The target is bacterial 2-amino-4-hydroxy-6-hydroxymethyldihydropteridine pyrophosphokinase.

Target sequence, numbered from its first residue: MTTAYLGLGSNLGNRLAFLRGGRDCLRDRFDIVLKRVSAAYETAAVGGPPDSPPFLNAVLEIETRLSARDLLAACLAVEDEFGRTRPAEWAPRTLDIDILLYGDAVIAEGDLQIPHPRLHERAFVLAPLSELAPDLRHPVLHREIRALVAALPPGSVPAPLRATW

Starting binder, a nanobody, also numbered sequentially from its first residue: QVQLQESGGGLVQAGGSLRVSCAASGRTDDILVTAWFRQAPGKEREFLAAMLIGGTTKYGDSVRGRFTISRDYAKNSVDLQLDGLRPEDTAVYYCAAMIYFSRNYREENFDYWGQGTQVTVSS

The predicted pose of the binder on its target:
Amino acid sequence: MTTAYLGLGSNLGNRLAFLRGGRDCLRDRFDIVLKRVSAAYETAAVGGPPDSPPFLNAVLEIETRLSARDLLAACLAVEDEFGRTRPAEWAPRTLDIDILLYGDAVIAEGDLQIPHPRLHERAFVLAPLSELAPDLRHPVLHREIRALVAALPPGSVPAPLRATW
Amino acid sequence: QVQLQESGGGLVQAGGSLRVSCAASGRTDDILVTAWFRQAPGKEREFLAAMLIGGTTKYGDSVRGRFTISRDYAKNSVDLQLDGLRPEDTAVYYCAAMIYFSRNYREENFDYWGQGTQVTVSS
Repeated sequence: MTTAYLGLGSNLGNRLAFLRGGRDCLRDRFDIVLKRVSAAYETAAVGGPPDSPPFLNAVLEIETRLSARDLLAACLAVEDEFGRTRPAEWAPRTLDIDILLYGDAVIAEGDLQIPHPRLHERAFVLAPLSELAPDLRHPVLHREIRALVAALPPGSVPAPLRATW
Repeated sequence: QVQLQESGGGLVQAGGSLRVSCAASGRTDDILVTAWFRQAPGKEREFLAAMLIGGTTKYGDSVRGRFTISRDYAKNSVDLQLDGLRPEDTAVYYCAAMIYFSRNYREENFDYWGQGTQVTVSS
């Protein structure tokens, strides 16, 4: 069993319901054990078009026997269940699921990038991740998640919108 | 609480068509799946079709190709179009809602149920 952290995000439609759907679908798998769920955090779309919908973001801590590649496939299948088509990179999303960390692994294989390459820059991922695992060390940067949060620009760290969901 | 209200049932001749509609009220933001079931006299409830909040649809094997689930945005309802009706389609048709997702569309996995609407197909 390997501990992994998954980032969930939605900025289209009933965002909270999409997060709940994604969480439940992953939990229903026999090869995934859902350990902890962060609060849901709302973040404004930074640097995007003026009327971009805000995101809801959360982090799941799971244990799995799936390989990182098979975990990616599972995450993509869940996204497909809750979306009709894969949107263009710039389109709003019903549900996104990203692998943030997979044990201590460092993987750079096309569409499989672990740790997520922008994890250390993203308040909307770091805040919920720090709620669950503040003492976890980034396997490349060798810094605790709480230290990565502290390095973010002042005022960029979101507060939780919904403690349970 | 979610409340579900079916409408559109009735009597129709074999080969005919009906549209049944499901309106949800209350805490509808919690709904992940809206589905249609039916129950003929003396039978278990049978899964017919489901619509997930993202628009994905699923169908039971017995009605594939004859029944179509859709969202009616004008009525704000989830509808089931019943085409090519046969006397054996006579049943009470139930709307159901799932708040906690399960990949199995069995009766026990649905959290809320409507009262049902009778569809009767005559020879």

Every structure and every binding outcome described here is computed, and none has been measured.

## Candidate 1: Gly55→Phe

The edit Gly55→Phe, in the binder's CDR2 loop, scores below the parent, which here is the starting design. Glycine has no side chain, while phenylalanine brings a large aromatic ring. The model finds no trustworthy placement for the binder on the target with either residue, so there are no contacts to compare. The added bulk may be unwelcome in this loop, but that is an inference from size alone. The edit is dropped and Gly55 stays.

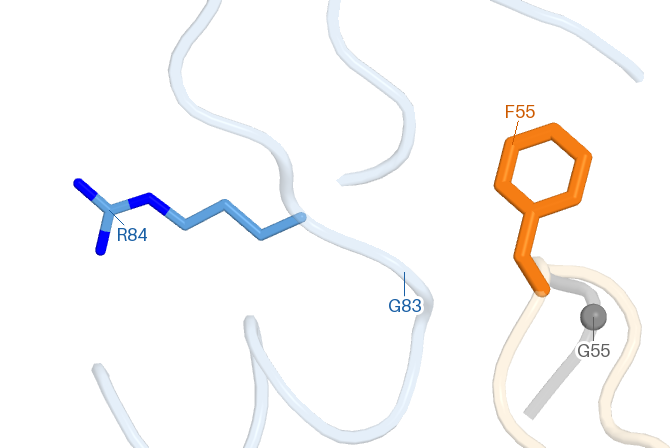
Close-up of Gly55→Phe, with the old side chain in gray, the new one in orange, and target residues Gly83 and Arg84 in blue. Dashes in these pictures mark polar contacts in a single prediction; only those that persist from model to model count as bonds in the text.

## Candidate 2: Thr56→Ile/Lys58→Arg

The paired edits Thr56→Ile/Lys58→Arg, both in CDR2, score below the parent, still the starting design. The first exchanges a small side chain with a hydroxyl for a purely hydrophobic one. The second keeps the positive charge and changes only the group that carries it. Losing the hydroxyl is the larger chemical change and may be the costlier one, but the edits are made together and neither can be blamed separately. Contacts offer no help, since the binder's position is uncertain before and after. Neither edit is kept.

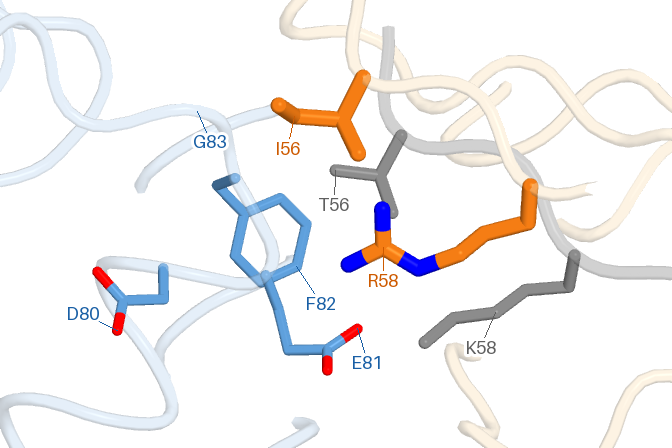
Close-up of Thr56→Ile/Lys58→Arg, with target residues Asp80, Glu81, Phe82 and Gly83.

## Candidate 3: Ser102→Ala

The edit Ser102→Ala, in the CDR3 loop, scores level with the parent. It removes a single hydroxyl and leaves a small, nonpolar side chain. The simplest inference is that this hydroxyl does little for the predicted binding. That reading is tentative, because neither version has a dependable modelled position on the target. With nothing gained, the edit is not carried forward, and the starting design remains the parent.

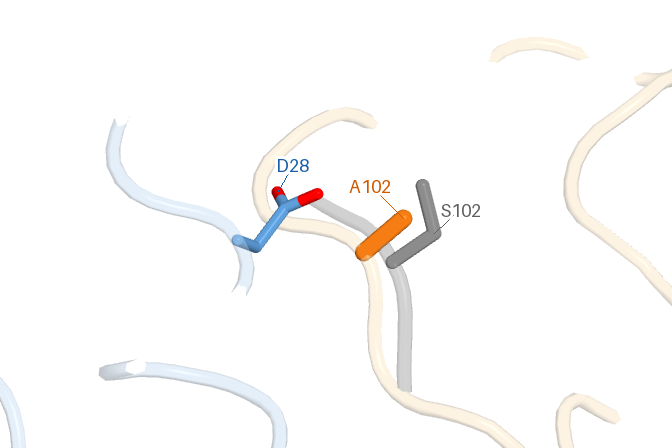
Close-up of Ser102→Ala, with target residue Asp28.

## Candidate 4: Leu52→Asn/Phe101→Tyr

The paired edits Leu52→Asn/Phe101→Tyr, one in CDR2 and one in CDR3, score above the parent. The starting design has no reliable placement, so its contacts at these positions are unknown. The new candidate does have one. In it, the side chain of Asn52 hydrogen-bonds to the backbone of the target's Glu81 and rests against Phe82. Tyr101 lies against the target's Asp24, Cys25, Glu81 and Phe82, forms a hydrogen bond with Glu81, and makes another to Asp24 through its own backbone.

Both edits add polarity, and tyrosine does so while keeping the aromatic ring. That plausibly suits a surface where acidic residues sit beside a phenylalanine, although the gain belongs to the pair and cannot be divided. Both edits are carried forward, and this candidate becomes the parent.

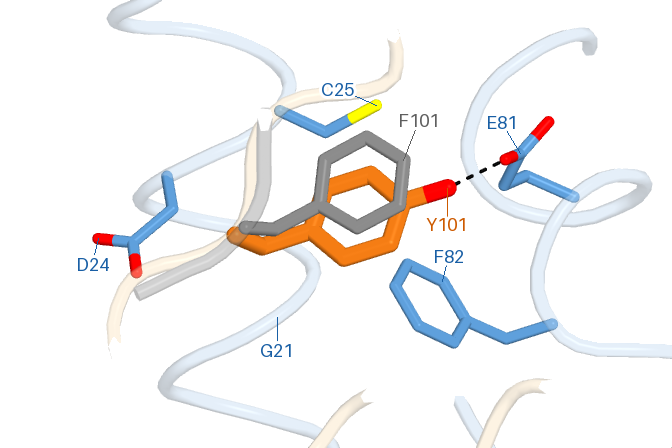
Close-up of Phe101→Tyr, with target residues Gly21, Asp24, Cys25, Glu81 and Phe82.

## Candidate 5: Leu32→Tyr

The edit Leu32→Tyr, in the CDR1 loop, scores far below the parent. In the parent, Leu32 sits against the target's Ala17, one small hydrophobic residue meeting another of moderate size. With tyrosine in its place, the model no longer settles on a dependable position. Tyrosine is larger and carries a polar hydroxyl, so it is probably a poor match for this spot. Leu32 is retained.

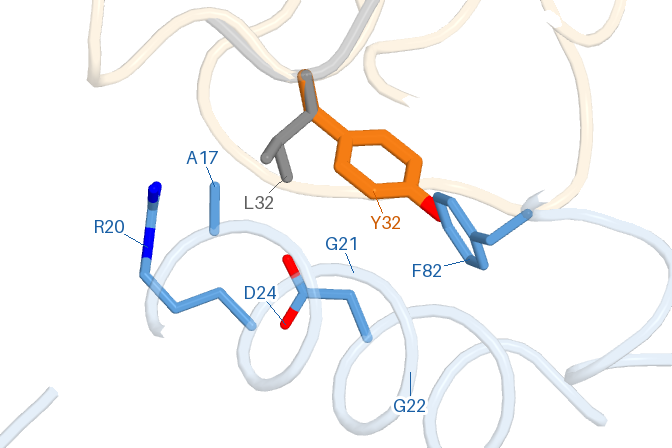
Close-up of Leu32→Tyr, the variant laid onto the earlier design's pose, with target residues including Ala17, Arg20, Gly21 and Phe82.

## Candidate 6: Ser102→Arg

The edit Ser102→Arg, in CDR3, scores far above the parent. Ser102 only grazes the target's Asp28, and Arg102 is modelled doing no more than that. The visible change is next door, where the binder's Arg103 gains a backbone hydrogen bond to Asp28. A positive charge near an acidic residue should be favorable, which is a reasonable inference for the direction of the result. The listed contacts are too modest to account for its size. The edit is carried forward, and the parent now holds Asn52, Tyr101 and Arg102.

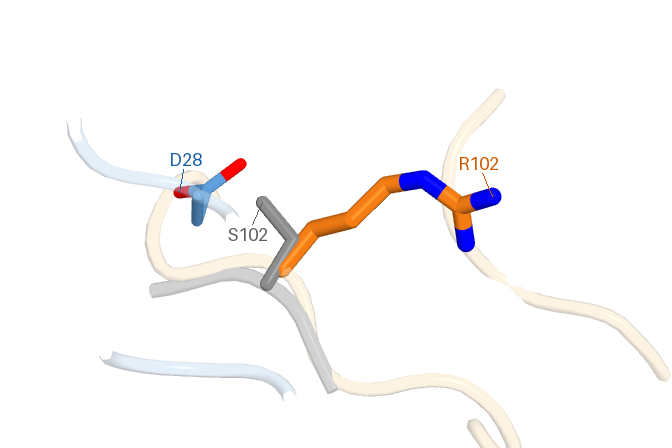
Close-up of Ser102→Arg, with target residue Asp28.

## Candidate 7: Asp29→Tyr/Leu32→Tyr

The paired edits Asp29→Tyr/Leu32→Tyr, both in CDR1, score far below the parent. In the parent, the backbone of Asp29 hydrogen-bonds to the target's Asn14, and Leu32 lies against Ala17. Neither contact can be confirmed in the new candidate, whose placement is unreliable. Two bulky aromatic residues replace one small acidic and one hydrophobic side chain, and their size is a likely problem. Leu32→Tyr has already scored far below an earlier parent by itself, so this result says little about Asp29→Tyr. Both edits are dropped.

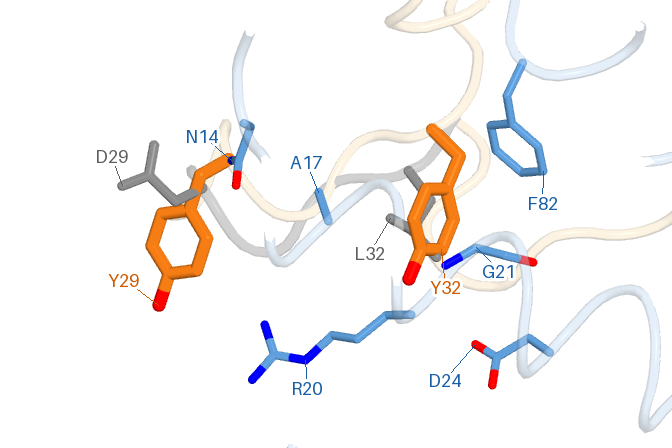
Close-up of Leu32→Tyr/Asp29→Tyr, with target residues including Asn14, Ala17, Arg20 and Phe82.

## Candidate 8: Asp29→Glu/Asn52→Met

The paired edits Asp29→Glu/Asn52→Met, in CDR1 and CDR2, score far below the parent, even though the contacts can still be read. Glu29 keeps the backbone hydrogen bond to the target's Asn14. Met52 still lies against Phe82, and now Glu81 too, but the side-chain hydrogen bond from Asn52 to the backbone of Glu81 is gone.

Other contacts shift as well. The binder's Asp30 and Ile99 lose their backbone hydrogen bonds to the target's Arg20, while Asp30 gains a salt bridge with Arg20 and Leu32 reaches Gly21. Methionine's nonpolar side chain cannot replace asparagine's hydrogen bond, which probably contributes to the drop, though the pairing prevents a firm assignment. The parent is unchanged.

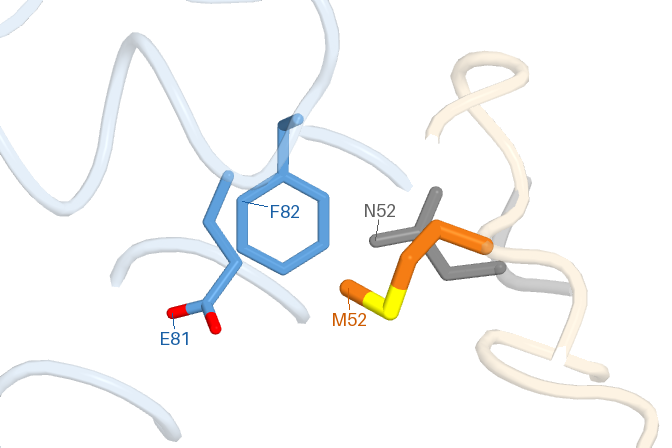
Close-up of Asn52→Met, with target residues Glu81 and Phe82.

## Candidate 9: Gly54→Ile

The edit Gly54→Ile, in CDR2, scores far below the parent. Gly54 passes close to the target's Phe18, Phe82 and Gly83, making only slight contact. Isoleucine adds a branched hydrophobic side chain, and the model then loses its reliable placement. Hydrophobic character alone might seem welcome beside two phenylalanines, so the likelier difficulty is size, with too little room for a side chain here. Gly54 stays.

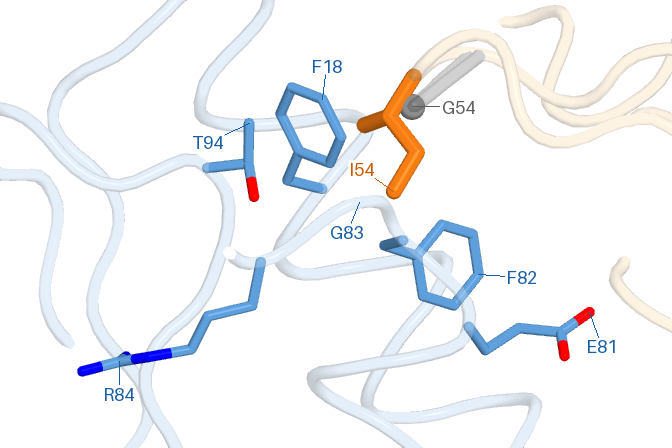
Close-up of Gly54→Ile, the variant laid onto the earlier design's pose, with target residues including Phe18, Glu81, Phe82 and Gly83.

## Candidate 10: Tyr101→Leu

The edit Tyr101→Leu, in CDR3, scores far below the parent. Tyr101 lies against the target's Asp24, Cys25, Glu81 and Phe82, with hydrogen bonds to Asp24, from its backbone, and to Glu81. None of these can be relied on once leucine is present, because the modelled placement becomes uncertain. Leucine is hydrophobic but has neither an aromatic ring nor a hydroxyl, and the loss of one or both probably explains the fall. Tyr101 is kept.

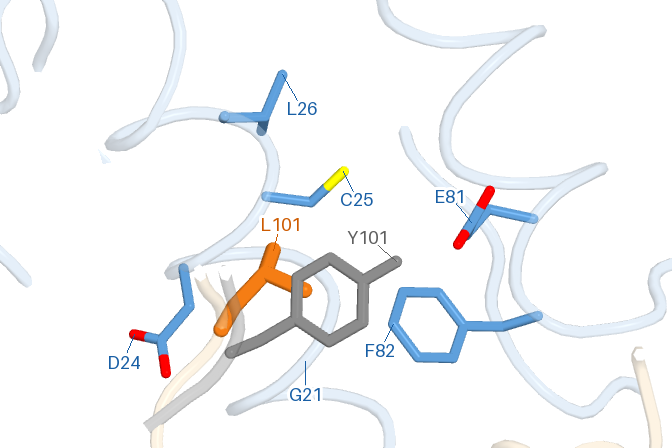
Close-up of Tyr101→Leu, the variant laid onto the earlier design's pose, with target residues including Asp24, Cys25, Glu81 and Phe82.

## Candidate 11: Asp29→Gln/Ile53→Leu

The paired edits Asp29→Gln/Ile53→Leu, in CDR1 and CDR2, score far below the parent. In the parent, Asp29 makes its backbone hydrogen bond to the target's Asn14, and Ile53 nestles against Ala17, Phe18 and Phe82. The new candidate has no dependable placement in which to look for either. Glutamine removes aspartate's negative charge, whereas leucine has the same size as isoleucine and differs only in shape. The old contacts do not show which change matters more, or why the drop is so large. Neither edit is kept.

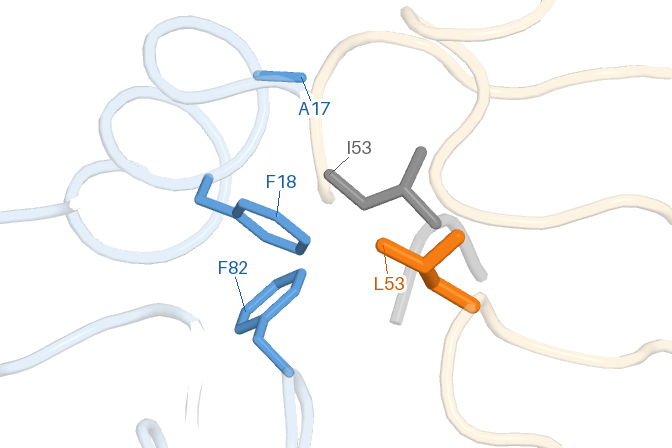
Close-up of Ile53→Leu, with target residues Ala17, Phe18 and Phe82.

## Candidate 12: Tyr100→Thr

The edit Tyr100→Thr, in CDR3, scores above the parent. Tyr100 has only a glancing contact with the target's Asp24. Thr100 touches Asp24 just as lightly and also brushes Arg27. Threonine is much smaller and still polar, so it may relieve some crowding at the edge of the interface, but contacts this slight do not really explain the gain. The edit is carried forward, and the parent now holds Asn52, Thr100, Tyr101 and Arg102.

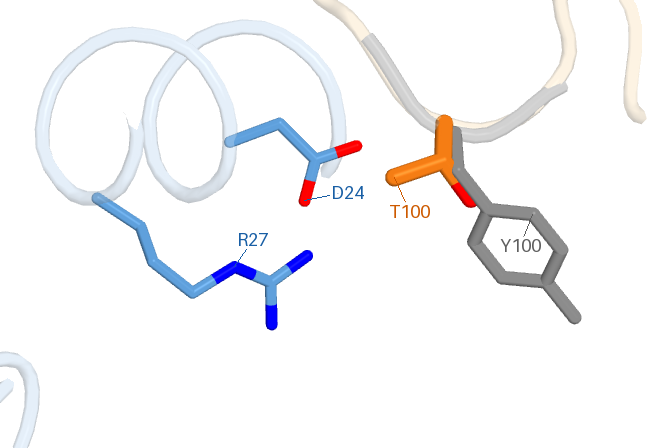
Close-up of Tyr100→Thr, with target residues Asp24 and Arg27.

## Candidate 13: Tyr101→Arg/Tyr105→Arg

The paired edits Tyr101→Arg/Tyr105→Arg, both in CDR3, score far below the parent. Tyr101 has the broad set of contacts already described, with Asp24, Cys25, Glu81 and Phe82 of the target, while Tyr105 merely skims Glu81. With two arginines the modelled placement is no longer reliable. Positive charge might be expected to suit the nearby Asp24 and Glu81, yet it evidently does not make up for what is lost. The missing aromatic ring at position 101 is a plausible cause, but the share due to Tyr105→Arg is unknown. Both tyrosines stay.

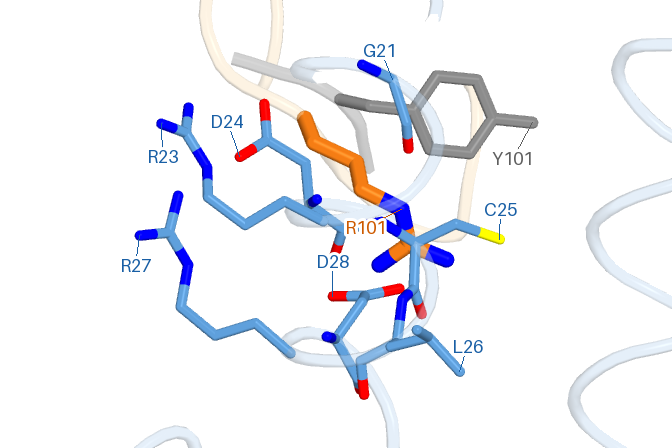
Close-up of Tyr101→Arg, the variant laid onto the earlier design's pose, with target residues including Asp24, Cys25, Arg27 and Asp28.

## Candidate 14: Asp30→Pro

The edit Asp30→Pro, in CDR1, scores far below the parent. Asp30 hydrogen-bonds through its backbone to the target's Arg20, and its negative charge is a natural partner for a basic residue. Proline removes that charge and stiffens the chain, and the model finds no dependable placement. Either change could be responsible, and this single substitution does not tell them apart. Asp30 is retained.

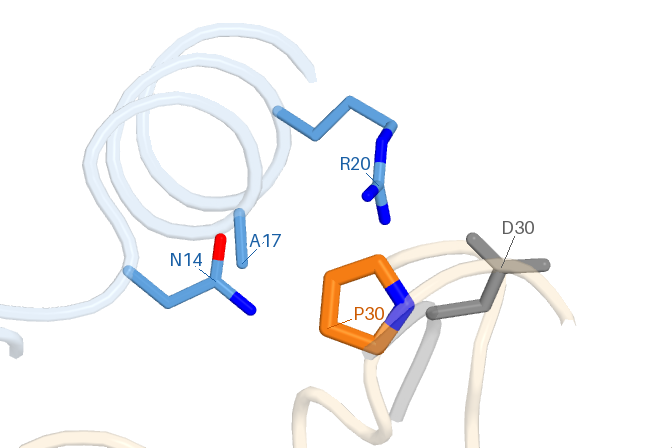
Close-up of Asp30→Pro, the variant laid onto the earlier design's pose, with target residues Asn14, Ala17 and Arg20.

## Candidate 15: Tyr101→Asp

The edit Tyr101→Asp, in CDR3, scores far below the parent. The contacts at stake are again those of Tyr101 with the target's Asp24, Cys25, Glu81 and Phe82, and none can be confirmed with aspartate. The new side chain is small, has no ring, and brings a negative charge toward Asp24 and Glu81, which are acidic themselves. Repulsion and lost packing are both likely contributors. The edit is dropped.

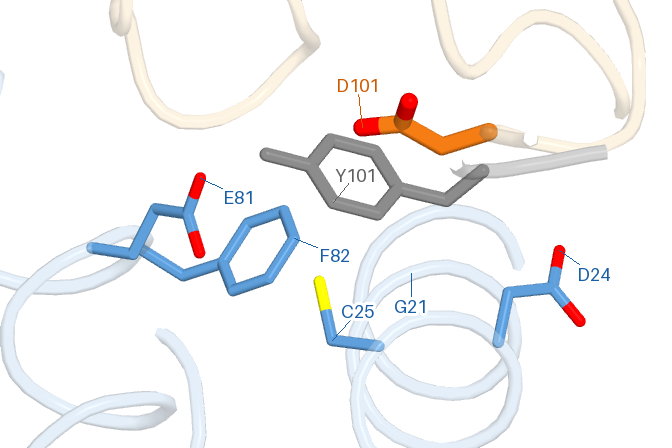
Close-up of Tyr101→Asp, with target residues Gly21, Asp24, Cys25, Glu81 and Phe82.

## The overall best

The best design is candidate 12, which combines Leu52→Asn, Tyr100→Thr, Phe101→Tyr and Ser102→Arg. It scores far above the starting design, and its modelled interface is one the prediction treats as reliable.

Sequence of the best design: QVQLQESGGGLVQAGGSLRVSCAASGRTDDILVTAWFRQAPGKEREFLAAMNIGGTTKYGDSVRGRFTISRDYAKNSVDLQLDGLRPEDTAVYYCAAMITYRRNYREENFDYWGQGTQVTVSS

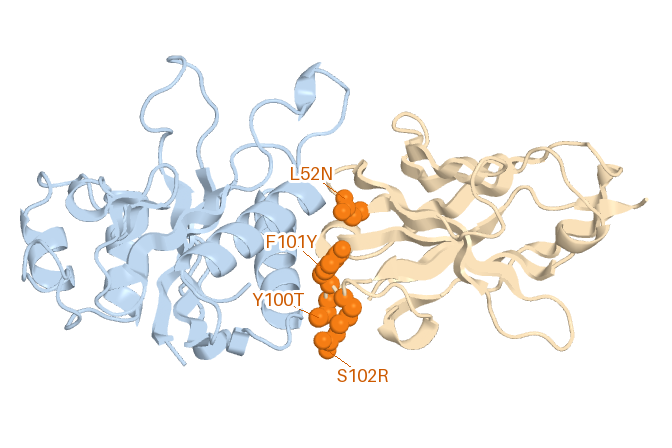
The whole final complex, target in pale blue and binder in pale orange, with the side chains that differ from the start shown as orange spheres.

## What this target wants from a binder

The predictions favor a binder that meets two kinds of surface at once: a hydrophobic part formed by the target's Ala17, Phe18 and Phe82, and an acidic part formed by Asp24, Asp28 and Glu81.

Position 101 has the clearest preference. Tyrosine, aromatic and able to hydrogen-bond, is favored there. Leucine and aspartate each fail alone, and arginine fails alongside a second edit. Phenylalanine belongs to the weaker starting design, but position 52 differs there too.

Position 102 favors arginine, while serine and alanine are equivalent in the starting design. In the final model, Arg102 forms a salt bridge with Asp28, as does Arg103, which also sits near the target's Arg29, a like charge. Positive charge therefore seems useful when aimed at Asp28, but not as a substitute for Tyr101. At position 100, threonine is preferred to tyrosine, for reasons the contacts leave open.

In CDR1, a leucine at position 32 suits the surface around Ala17, and tyrosine should be avoided. Asp30 is worth keeping, at least over proline. Asp29 is probably best left alone, although it is only ever changed together with another residue.

In CDR2, Gly54 should stay free of a bulky side chain, and Gly55 probably should too. Asparagine at position 52 and isoleucine at 53 look favorable, the first for its hydrogen bond to the backbone of Glu81 and the second for its hydrophobic packing, but both rest on paired edits. The same caution applies to Thr56, whose side chain also hydrogen-bonds to the backbone of Glu81 in the final model.